Mutating an antibody Fv against a Microvirga transcriptional regulator

Our target is a helix-turn-helix transcriptional regulator from Microvirga: MMLTHQKLWQAIDTVAENCSLTASGLARKCGLDATTFNASKRISPDGRERWPSTETLSKVLEVAGMDLVAFGELVNSLPENPKPQPQKRRREIVQEAAKA

Our starting Fv, numbered sequentially along each chain, is: VH: QVQLVQSGAEVKKPGASVKLSCKASGYRFTLHHIHWVRQAPGQSLEWLGWINPFFDVIQYSQKFQDRVTITRDTSARTSYMELSSLRSGDTAVYFCARNPGPILRSALKYWGKGTLVTVSS VL: DIQMTQSPDSLAVSLGERATINCKSSQSLYYSRYGTNILAWYQQKPGQPPKVLIYWTSRRASGVPDRFSASGSGTDFTLTISSLQAADVAVYYCHQSGSRSGTFGQGTKVEIK

Predicted starting complex, target first:
């Protein structure tokens, strides 16, 4: 299974729940601004997908006690439920294709 | 093969405490929660709580939070559940169980065989 | 707390016929982060721990026969055994899994008529 925007954010939310933390609580535990994992930071107002940096992901995995193998197993076990997509803009279509 | 091996049956008097063990094998112990669930004779299942063994973070059932303590020993790959102030209504089989993967919001796939605790007056 | 109510409490079905068990929750079990309802079904035979059949409403667990299927949404859920076999005589439980709670229904005993 490929890593998607939906799967990545599902995994971050799952890590937060596994640690008994809110999204803001996980952000703080990672040493990040409390709003880093807010819904507004995941999809821009025009529907553009926003991804966390690899540095941010590294901090999440460290907090969770997970290596890349464990993270991959988490992602692969999450449900396959794509979100409804808004009408896409030209730039979003190009960006999404590049990630596929 | 994931295995959860539970301690043997216990007989206790009212007012006592019991501490049960659940030894895990076949997976990385710190990556998965262990849940404790009980079943009184002829009754449904009751969830007691879970432990995240990496953080030593615990969530208890609201019904049992004043009497149950869940712990772990990571070097022994073992979780413990202690129930205090026992009464006859605590007579049950006590199970430990694990989710299919590292996801709490799923189900309980791997189960120990259970430990019978009998509380006799 | 979320309450889980099964119906019926017991069910007698002829071999090869369909068995239908209902489960109702006091609150929606929908989890938007996963896009599904967090509802599982278990089978339990005497002297054994429960065995998961289905989770996330309709996802059949590995090794579970195709005659077991499930559906539902929000607060209303159904387990179906399309052609009852002798091996299916058991008690069946629905179960919701939250991060702060886990609640089982009271159980439905399925017997051969």
């Amino acid at each position: 299974m490929m890593l998607t925007h939906q799967k990545l954010w599902q995994a971050i939310d799952t890590v937060a729940e596994n640690c008994s933390l809110t999204a803001s609580g996980l952000a703080r535990k990672c040493g990040l601004d409390a709003t880093t994992f807010n819904a507004s930071k995941r999809i821009s107002p025009d529907g553009r997908e926003r991804w966390p940096s690899t540095e941010t992901l590294s901090k999440v995995l460290e907090v969770a006690g997970m290596d890349l193998v464990a993270f991959g197993e988490l992602v692969n076990s999450l449900p396959e439920n794509p979100k409804p997509q808004p009408q896409k803009r030209r730039r979003e279509i190009v960006q999404e294709a590049a990630k596929a | 093969q994931v295995q959860l091996v539970q301690s043997g049956a216990e007989v206790k008097k009212p007012g006592a405490s019991v501490k049960l063990s659940c030894k895990a094998s076949g997976y990385r112990f710190t990556l998965h929660h262990i849940h404790w669930v009980r079943q009184a004779p002829g009754q449904s299942l009751e969830w007691l709580g879970w432990i995240n063994p990496f953080f030593d973070v615990i969530q208890y059932s609201q019904k049992f939070q004043d009497r149950v303590t869940i712990t772990r020993d990571t070097s022994a790959r073992t979780s413990y559940m202690e129930l205090s102030s026992l009464r006859s209504g605590d007579t049950a089989v006590y199970f430990c169980a694990r989710n299919p993967g590292p996801i709490l919001r799923s189900a309980l796939k791997y189960w120990g065989k259970g430990t019978l605790v009998t509380v006799s007056s | 707390d979320i309450q889980m109510t099964q119906s019926p409490d017991s069910l007698a079905v002829s071999l090869g016929e369909r068995a239908t068990i209902n489960c109702k929750s006091s609150q929606s079990l929908y989890y938007s982060r996963y896009g599904t309802n967090i509802l599982a079904w278990y089978q339990q035979k005497p002297g054994q721990p429960p065995k998961v059949l289905i989770y996330w409403t309709s996802r059949r667990a590995s090794g579970v026969p195709d005659r077991f299927s499930a559906s539902g949404s929000g607060t209303d859920f159904t387990l179906t055994i399309s052609s009852l076999q002798a091996a299916d005589v058991a008690v069946y439980y629905c179960h919701q899994s939250g991060s702060r709670s886990g609640t089982f229904g009271q159980g439905t005993k399925v017997e051969i008529k």

All structures and binding effects here are computed, and would need experiments to confirm them.

We begin with heavy-chain W50Y + light-chain Y31M + S99V. Light-chain Tyr31 hydrogen-bonds to target Glu17, while the tryptophan and serine only graze target Ser20 and Glu17, respectively. In the model, this mutant appears to leave binding about unchanged, so the starting design remains our reference, the design to beat. The tyrosine's bond disappears, but light-chain Arg33 and Tyr34 now engage target Glu17, which may compensate.

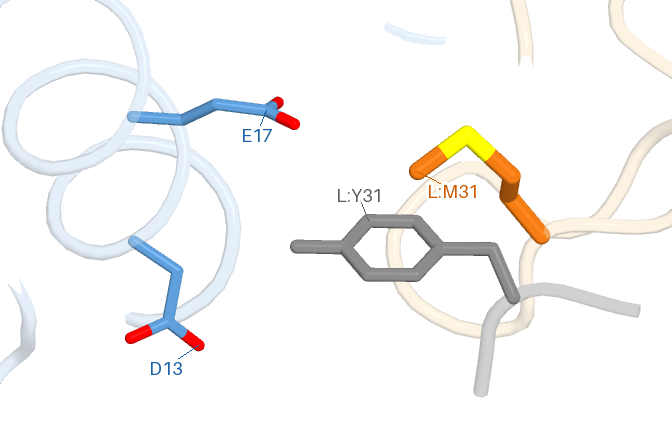
Light-chain Y31M is shown with the old side chain gray, the new one orange, and target Asp13 and Glu17 blue. Here and below, any dashes link polar atoms that lie close in one sampled model; only those that persist from model to model count as bonds in the text.

Next is heavy-chain P102R + L104F + light-chain W56M. The proline rests on target Leu74 and bonds through its backbone to Asn18, the leucine brushes Glu17 and Asn18, and the tryptophan covers Leu78 and Pro79. Relative to the reference, this mutant is predicted to bind worse. The arginine gains a salt bridge to target Glu73 and the phenylalanine meets Glu17, but the tryptophan's packing is gone, as are the hydrogen bonds from heavy-chain His33 and Asn52 to target Asn18. Those losses may outweigh the gains.

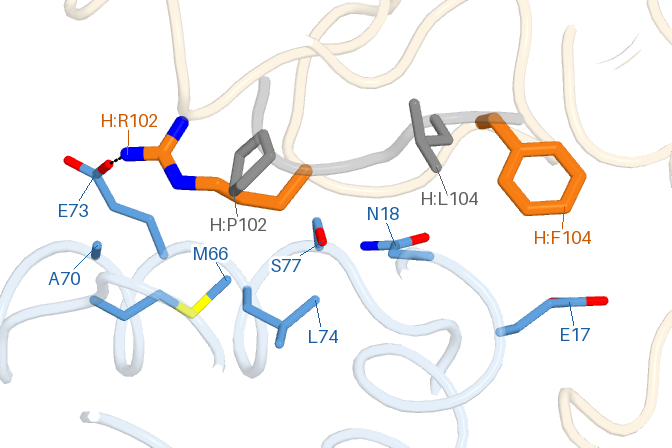
Heavy-chain P102R + L104F appear near target Glu17, Asn18, Glu73 and Leu74.

Heavy-chain V57I lengthens a valine that just reaches target Cys19 and Ser20. The binder ends up, by prediction, binding about as well as before. Isoleucine settles against target Cys19, apparently too small a gain to matter.

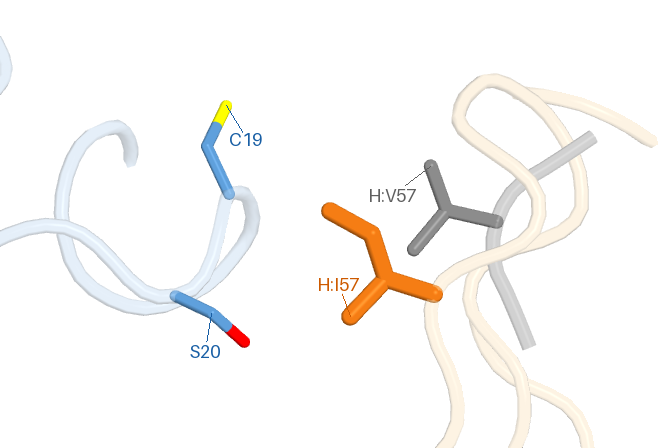
Heavy-chain V57I sits beside target Cys19 and Ser20.

Now take heavy-chain P102L + light-chain Y34F + G35L. The proline touches target Asn18 and Leu74, and the glycine skims Asn81. The tyrosine lies on target Leu78 and Pro79 and hydrogen-bonds to Thr14 and, through its backbone, Asn81. For this mutant, predicted binding is steady. Light-chain Phe34 loses the bond to target Thr14 but keeps the ring's packing, while heavy-chain Leu102 adds target Ala70 and light-chain Leu35 meets target Asn81 and Lys83. Either the hydroxyl matters little or the added packing covers its loss.

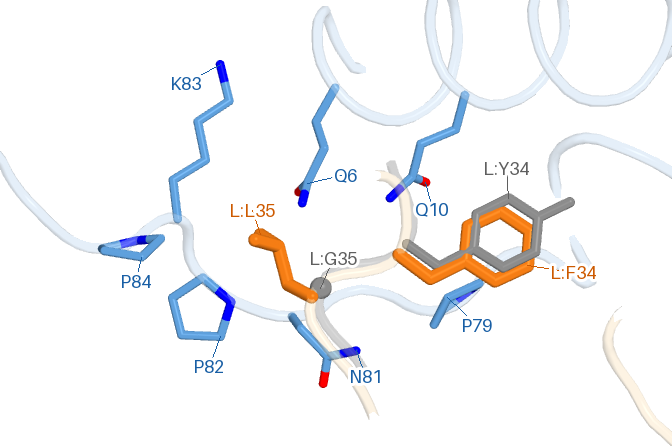
Light-chain Y34F + G35L are drawn with target Gln10, Pro79, Asn81 and Lys83.

In heavy-chain F54Q + I103L + L104Q, the original phenylalanine lies on target Ala64 and Gly65, the isoleucine nestles among Thr14, Leu74, Ser77 and Leu78, and the leucine grazes Glu17 and Asn18. This variant is expected to be a weaker binder than the reference. Heavy-chain Gln54 gives up target Gly65, and heavy-chain Leu103 gives up target Leu74. Looser packing is a plausible cause, though we cannot blame any one mutation.

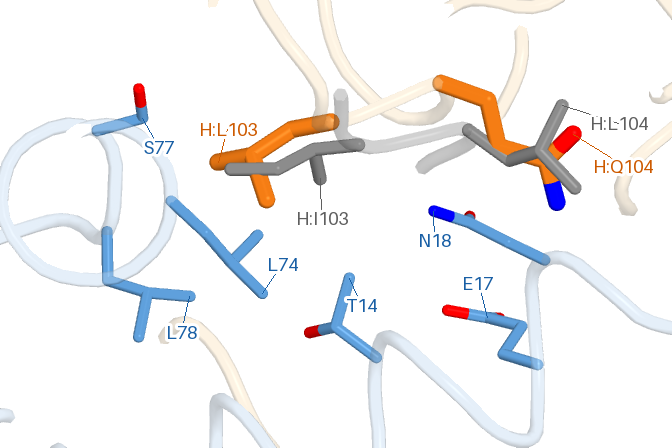
Heavy-chain I103L + L104Q appear with target Thr14, Glu17, Asn18, Leu74 and Leu78.

Heavy-chain I103F + light-chain Y31R + R33V changes that same isoleucine, the tyrosine bonded to target Glu17, and an arginine salt-bridged to target Asp13. In silico, affinity declines sharply. The phenylalanine keeps the isoleucine's partners and the new arginine pairs with target Glu17, but the Asp13 bridge is lost, and light-chain Tyr34 lets go of target Thr14, Leu78 and Pro79. A disturbed CDR-L1 loop may be responsible.

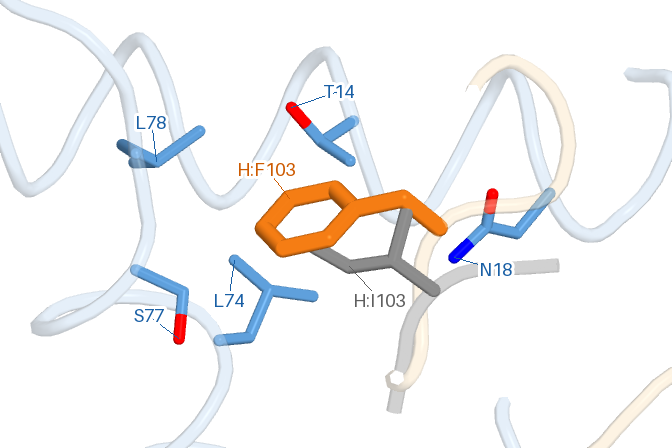
Heavy-chain I103F is shown among target Thr14, Leu74, Ser77 and Leu78.

Consider heavy-chain R28G + I103L + light-chain Y31L. This arginine forms a salt bridge with target Asp67, the isoleucine sits in the patch around Leu74, and the tyrosine bonds to Glu17. When modeled, the combination appears to impair binding severely. The pose shifts, the glycine and light-chain Leu31 find no lasting partner, and heavy-chain Leu103 retains only target Leu74 and Ser77. Losing a charge pair along with hydrophobic packing probably unsettles the interface.

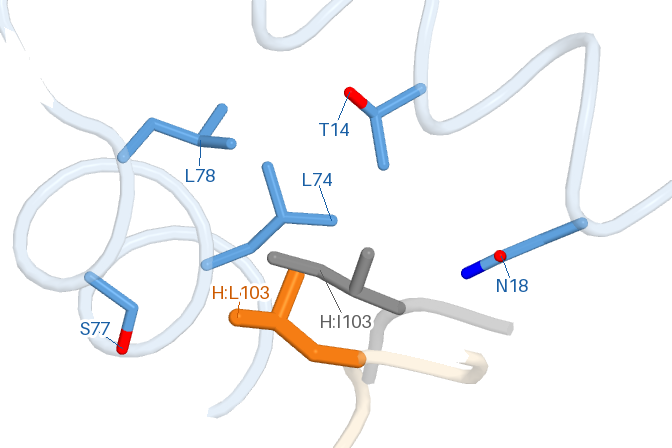
Heavy-chain I103L is drawn with target Thr14, Leu74, Ser77 and Leu78.

Heavy-chain F54L + L104G + light-chain Y34P replaces the ring on target Ala64 and Gly65, the leucine near Glu17 and Asn18, and the tyrosine on Thr14, Leu78 and Pro79. Relative to the reference, it is expected to bind far worse. No reliable binding arrangement emerges, so contacts cannot explain the result. Glycine loosens a backbone and proline constrains it, so altered loop shapes are one possibility.

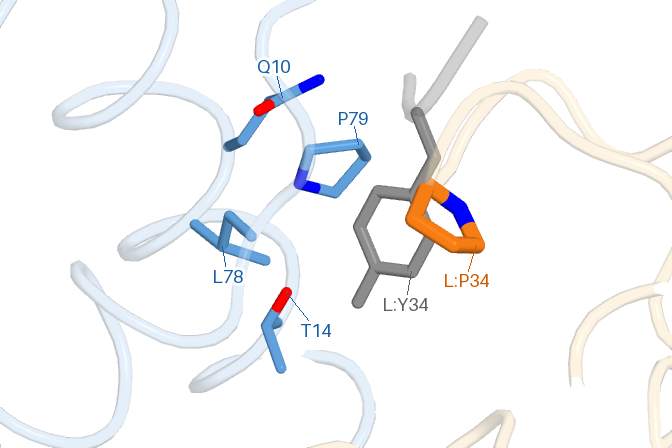
Light-chain Y34P appears with target Gln10, Thr14, Leu78 and Pro79.

Light-chain R33F changes only the arginine that pairs with target Asp13, bonds through its backbone to Gln10, and sits near the like-charged Arg42. Here the binder ends up binding worse in the prediction. Phenylalanine lies against target Asp13, Thr14 and Glu17 without those polar bonds, and light-chain Tyr34 trades target Thr14, Leu78 and Pro79 for Glu17. The disturbance to this neighbor may matter more than the lost charge.

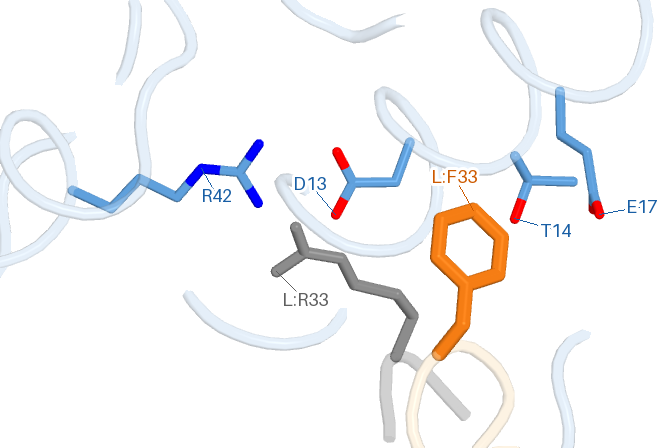
Light-chain R33F is shown near target Asp13, Thr14, Glu17 and Arg42.

Light-chain Y31S shrinks the tyrosine that hydrogen-bonds to target Glu17. For this mutation, computed binding holds steady. Serine makes no lasting contact, but light-chain Arg33 and Tyr34 again take up target Glu17, suggesting that the tyrosine is replaceable.

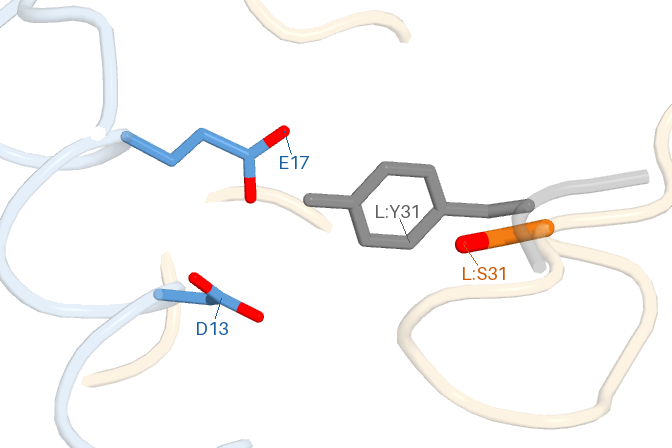
Light-chain Y31S is drawn with target Asp13 and Glu17.

With heavy-chain R105H + light-chain Y31N + T36Y, we change the arginine salt-bridged to target Glu17, the tyrosine bonded to it, and a threonine with no regular partner. The variant is predicted to be about as effective a binder as the reference. Histidine hydrogen-bonds to target Glu17, asparagine disengages, and the new tyrosine reaches target Pro79 and Asn81. Elsewhere, heavy-chain His32 bonds to target Glu73, while heavy-chain His33 and Asn52 lose their bonds to target Asn18. Gains and losses seem to cancel.

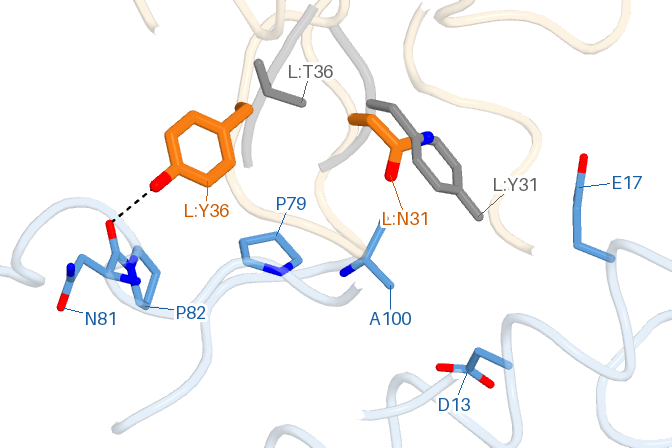
Light-chain Y31N + T36Y appear with target Asp13, Glu17, Pro79 and Asn81.

Heavy-chain P102I replaces the proline on target Asn18 and Leu74. In silico, affinity is on par with the reference. The backbone bond survives and packing moves from target Leu74 to Ala70, which looks like an even trade.

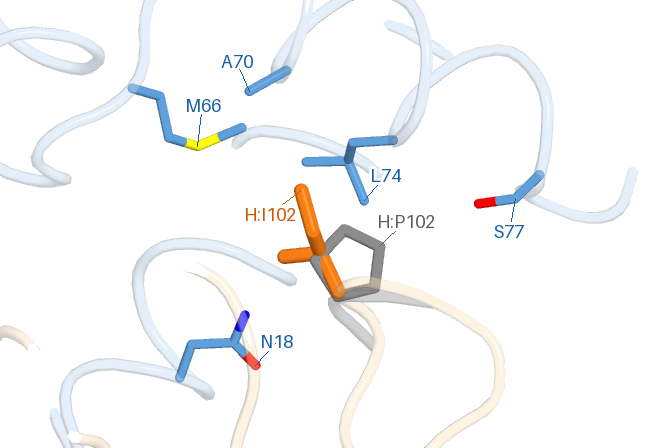
Heavy-chain P102I is shown with target Asn18, Met66, Ala70 and Leu74.

Heavy-chain L104E puts an acid where leucine only brushes target Glu17 and Asn18. As modeled, it appears to impair binding greatly. Glutamate touches those residues just as lightly, and heavy-chain Ile103 loses target Thr14, which hardly explains so large an effect. Repulsion from target Glu17, or the cost of partly burying a charge, may be the reason.

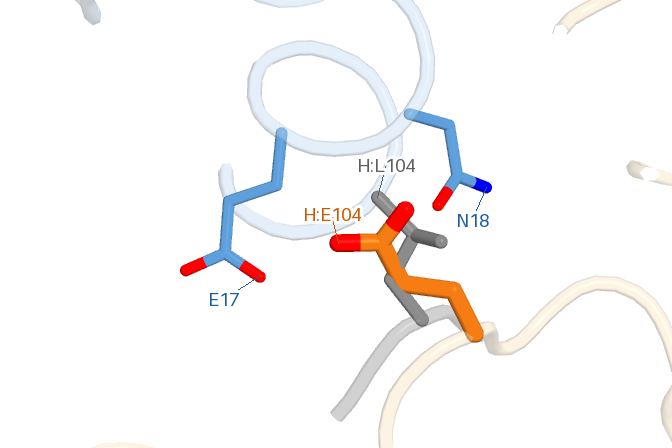
Heavy-chain L104E lies beside target Glu17 and Asn18.

Heavy-chain F54H exchanges the ring resting on target Ala64 and Gly65. Relative to the reference, it is predicted to bind better, and it becomes our new reference. Histidine keeps that packing and hydrogen-bonds to the backbone of target Val63 and Gly65, while heavy-chain Pro102 picks up target Met66. A target helix ends here, and its exposed backbone likely suits a ring that is both flat and polar.

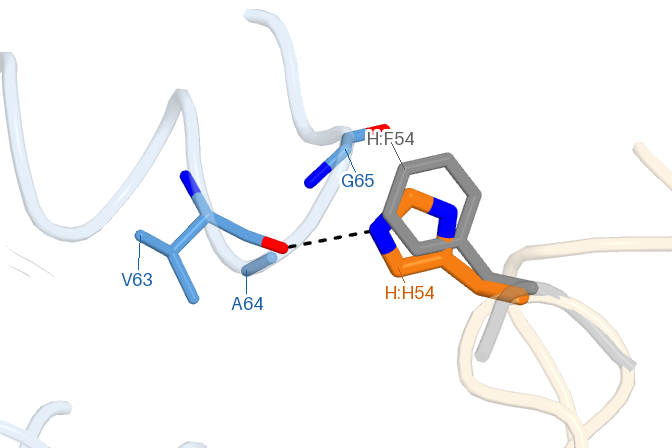
Heavy-chain F54H is drawn with target Val63, Ala64 and Gly65.

On that background, light-chain R33P replaces the arginine that engages target Gln10 and Asp13 near Arg42. The binder is predicted to end up binding about as well as before, so the arginine stays. Proline keeps only the backbone bond to target Gln10, so the salt bridge seems dispensable. Unlike in the valine and phenylalanine mutants, light-chain Tyr34 holds its packing, which may explain the difference.

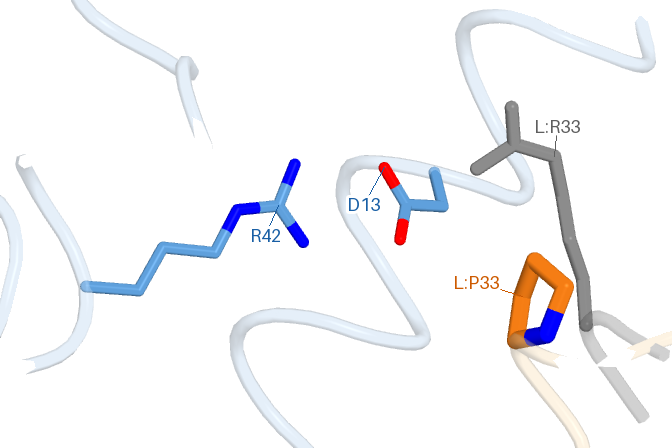
Light-chain R33P appears near target Asp13 and Arg42.

Now consider heavy-chain F55L + P102M + light-chain A61I. The phenylalanine touches target Cys19, Lys29, Val63 and Ala64, the proline touches Asn18, Met66 and Leu74, and the alanine has no steady partner. For this mutant, predicted binding is higher, and all three mutations are kept. Methionine preserves the backbone bond and stretches across target Met66, Ala70, Glu73 and Leu74, while leucine retains only Cys19 and isoleucine stays off the target. The flexible, nonpolar methionine is the likeliest contributor, although no mutant isolates it.

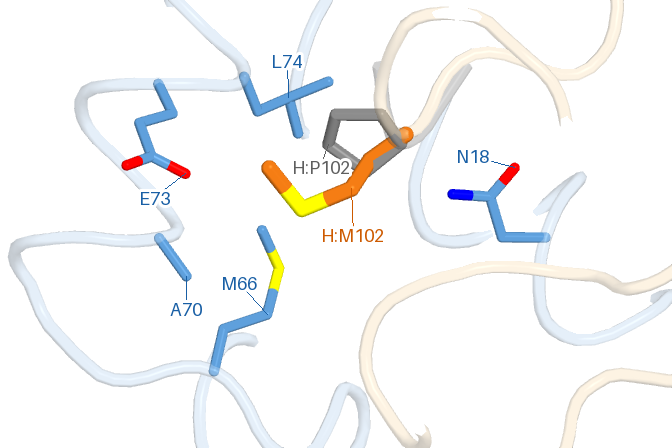
Heavy-chain P102M is shown with target Asn18, Met66, Ala70, Glu73 and Leu74.

The best design overall carries heavy-chain F54H + F55L + P102M + light-chain A61I, and is predicted to bind far better than the start, with a confidently modeled interface: VH: QVQLVQSGAEVKKPGASVKLSCKASGYRFTLHHIHWVRQAPGQSLEWLGWINPHLDVIQYSQKFQDRVTITRDTSARTSYMELSSLRSGDTAVYFCARNPGMILRSALKYWGKGTLVTVSS VL: DIQMTQSPDSLAVSLGERATINCKSSQSLYYSRYGTNILAWYQQKPGQPPKVLIYWTSRRISGVPDRFSASGSGTDFTLTISSLQAADVAVYYCHQSGSRSGTFGQGTKVEIK

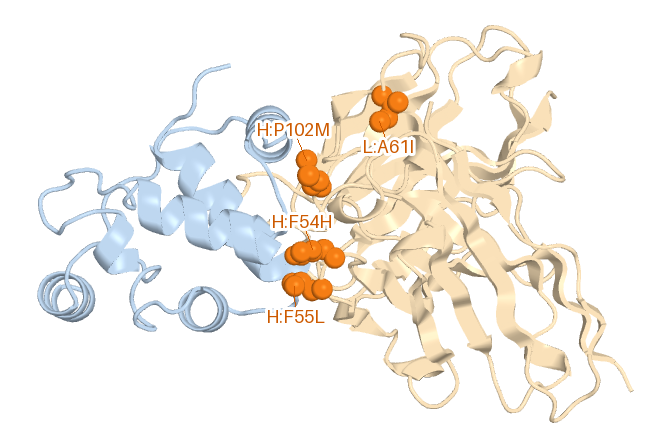
The whole final complex shows the target in pale blue, the binder in pale orange, and the side chains that differ from the start as orange spheres.

So what does this target want? The predictions favor nonpolar cover over its surface from Met66 to Pro79. That comes from heavy-chain Leu31, Met102 and Ile103 and the aromatic light-chain Tyr34 and Trp56. Every mutant replacing heavy-chain Ile103 or light-chain Trp56 fares worse in the models, though always with other mutations present. At heavy-chain position 54, they favor histidine, which both packs and bonds to the target's backbone.

The favored design also keeps polar partners: heavy-chain Arg28 for target Asp67, heavy-chain Arg105 for target Glu17, and heavy-chain His33 and Asn52 for the backbone of target Asn18. Light-chain position 31 looks more forgiving. The predictions argue against an acid at heavy-chain position 104, however slight its contacts, and against changes at light-chain position 33 that pull the neighboring tyrosine off target Leu78 and Pro79.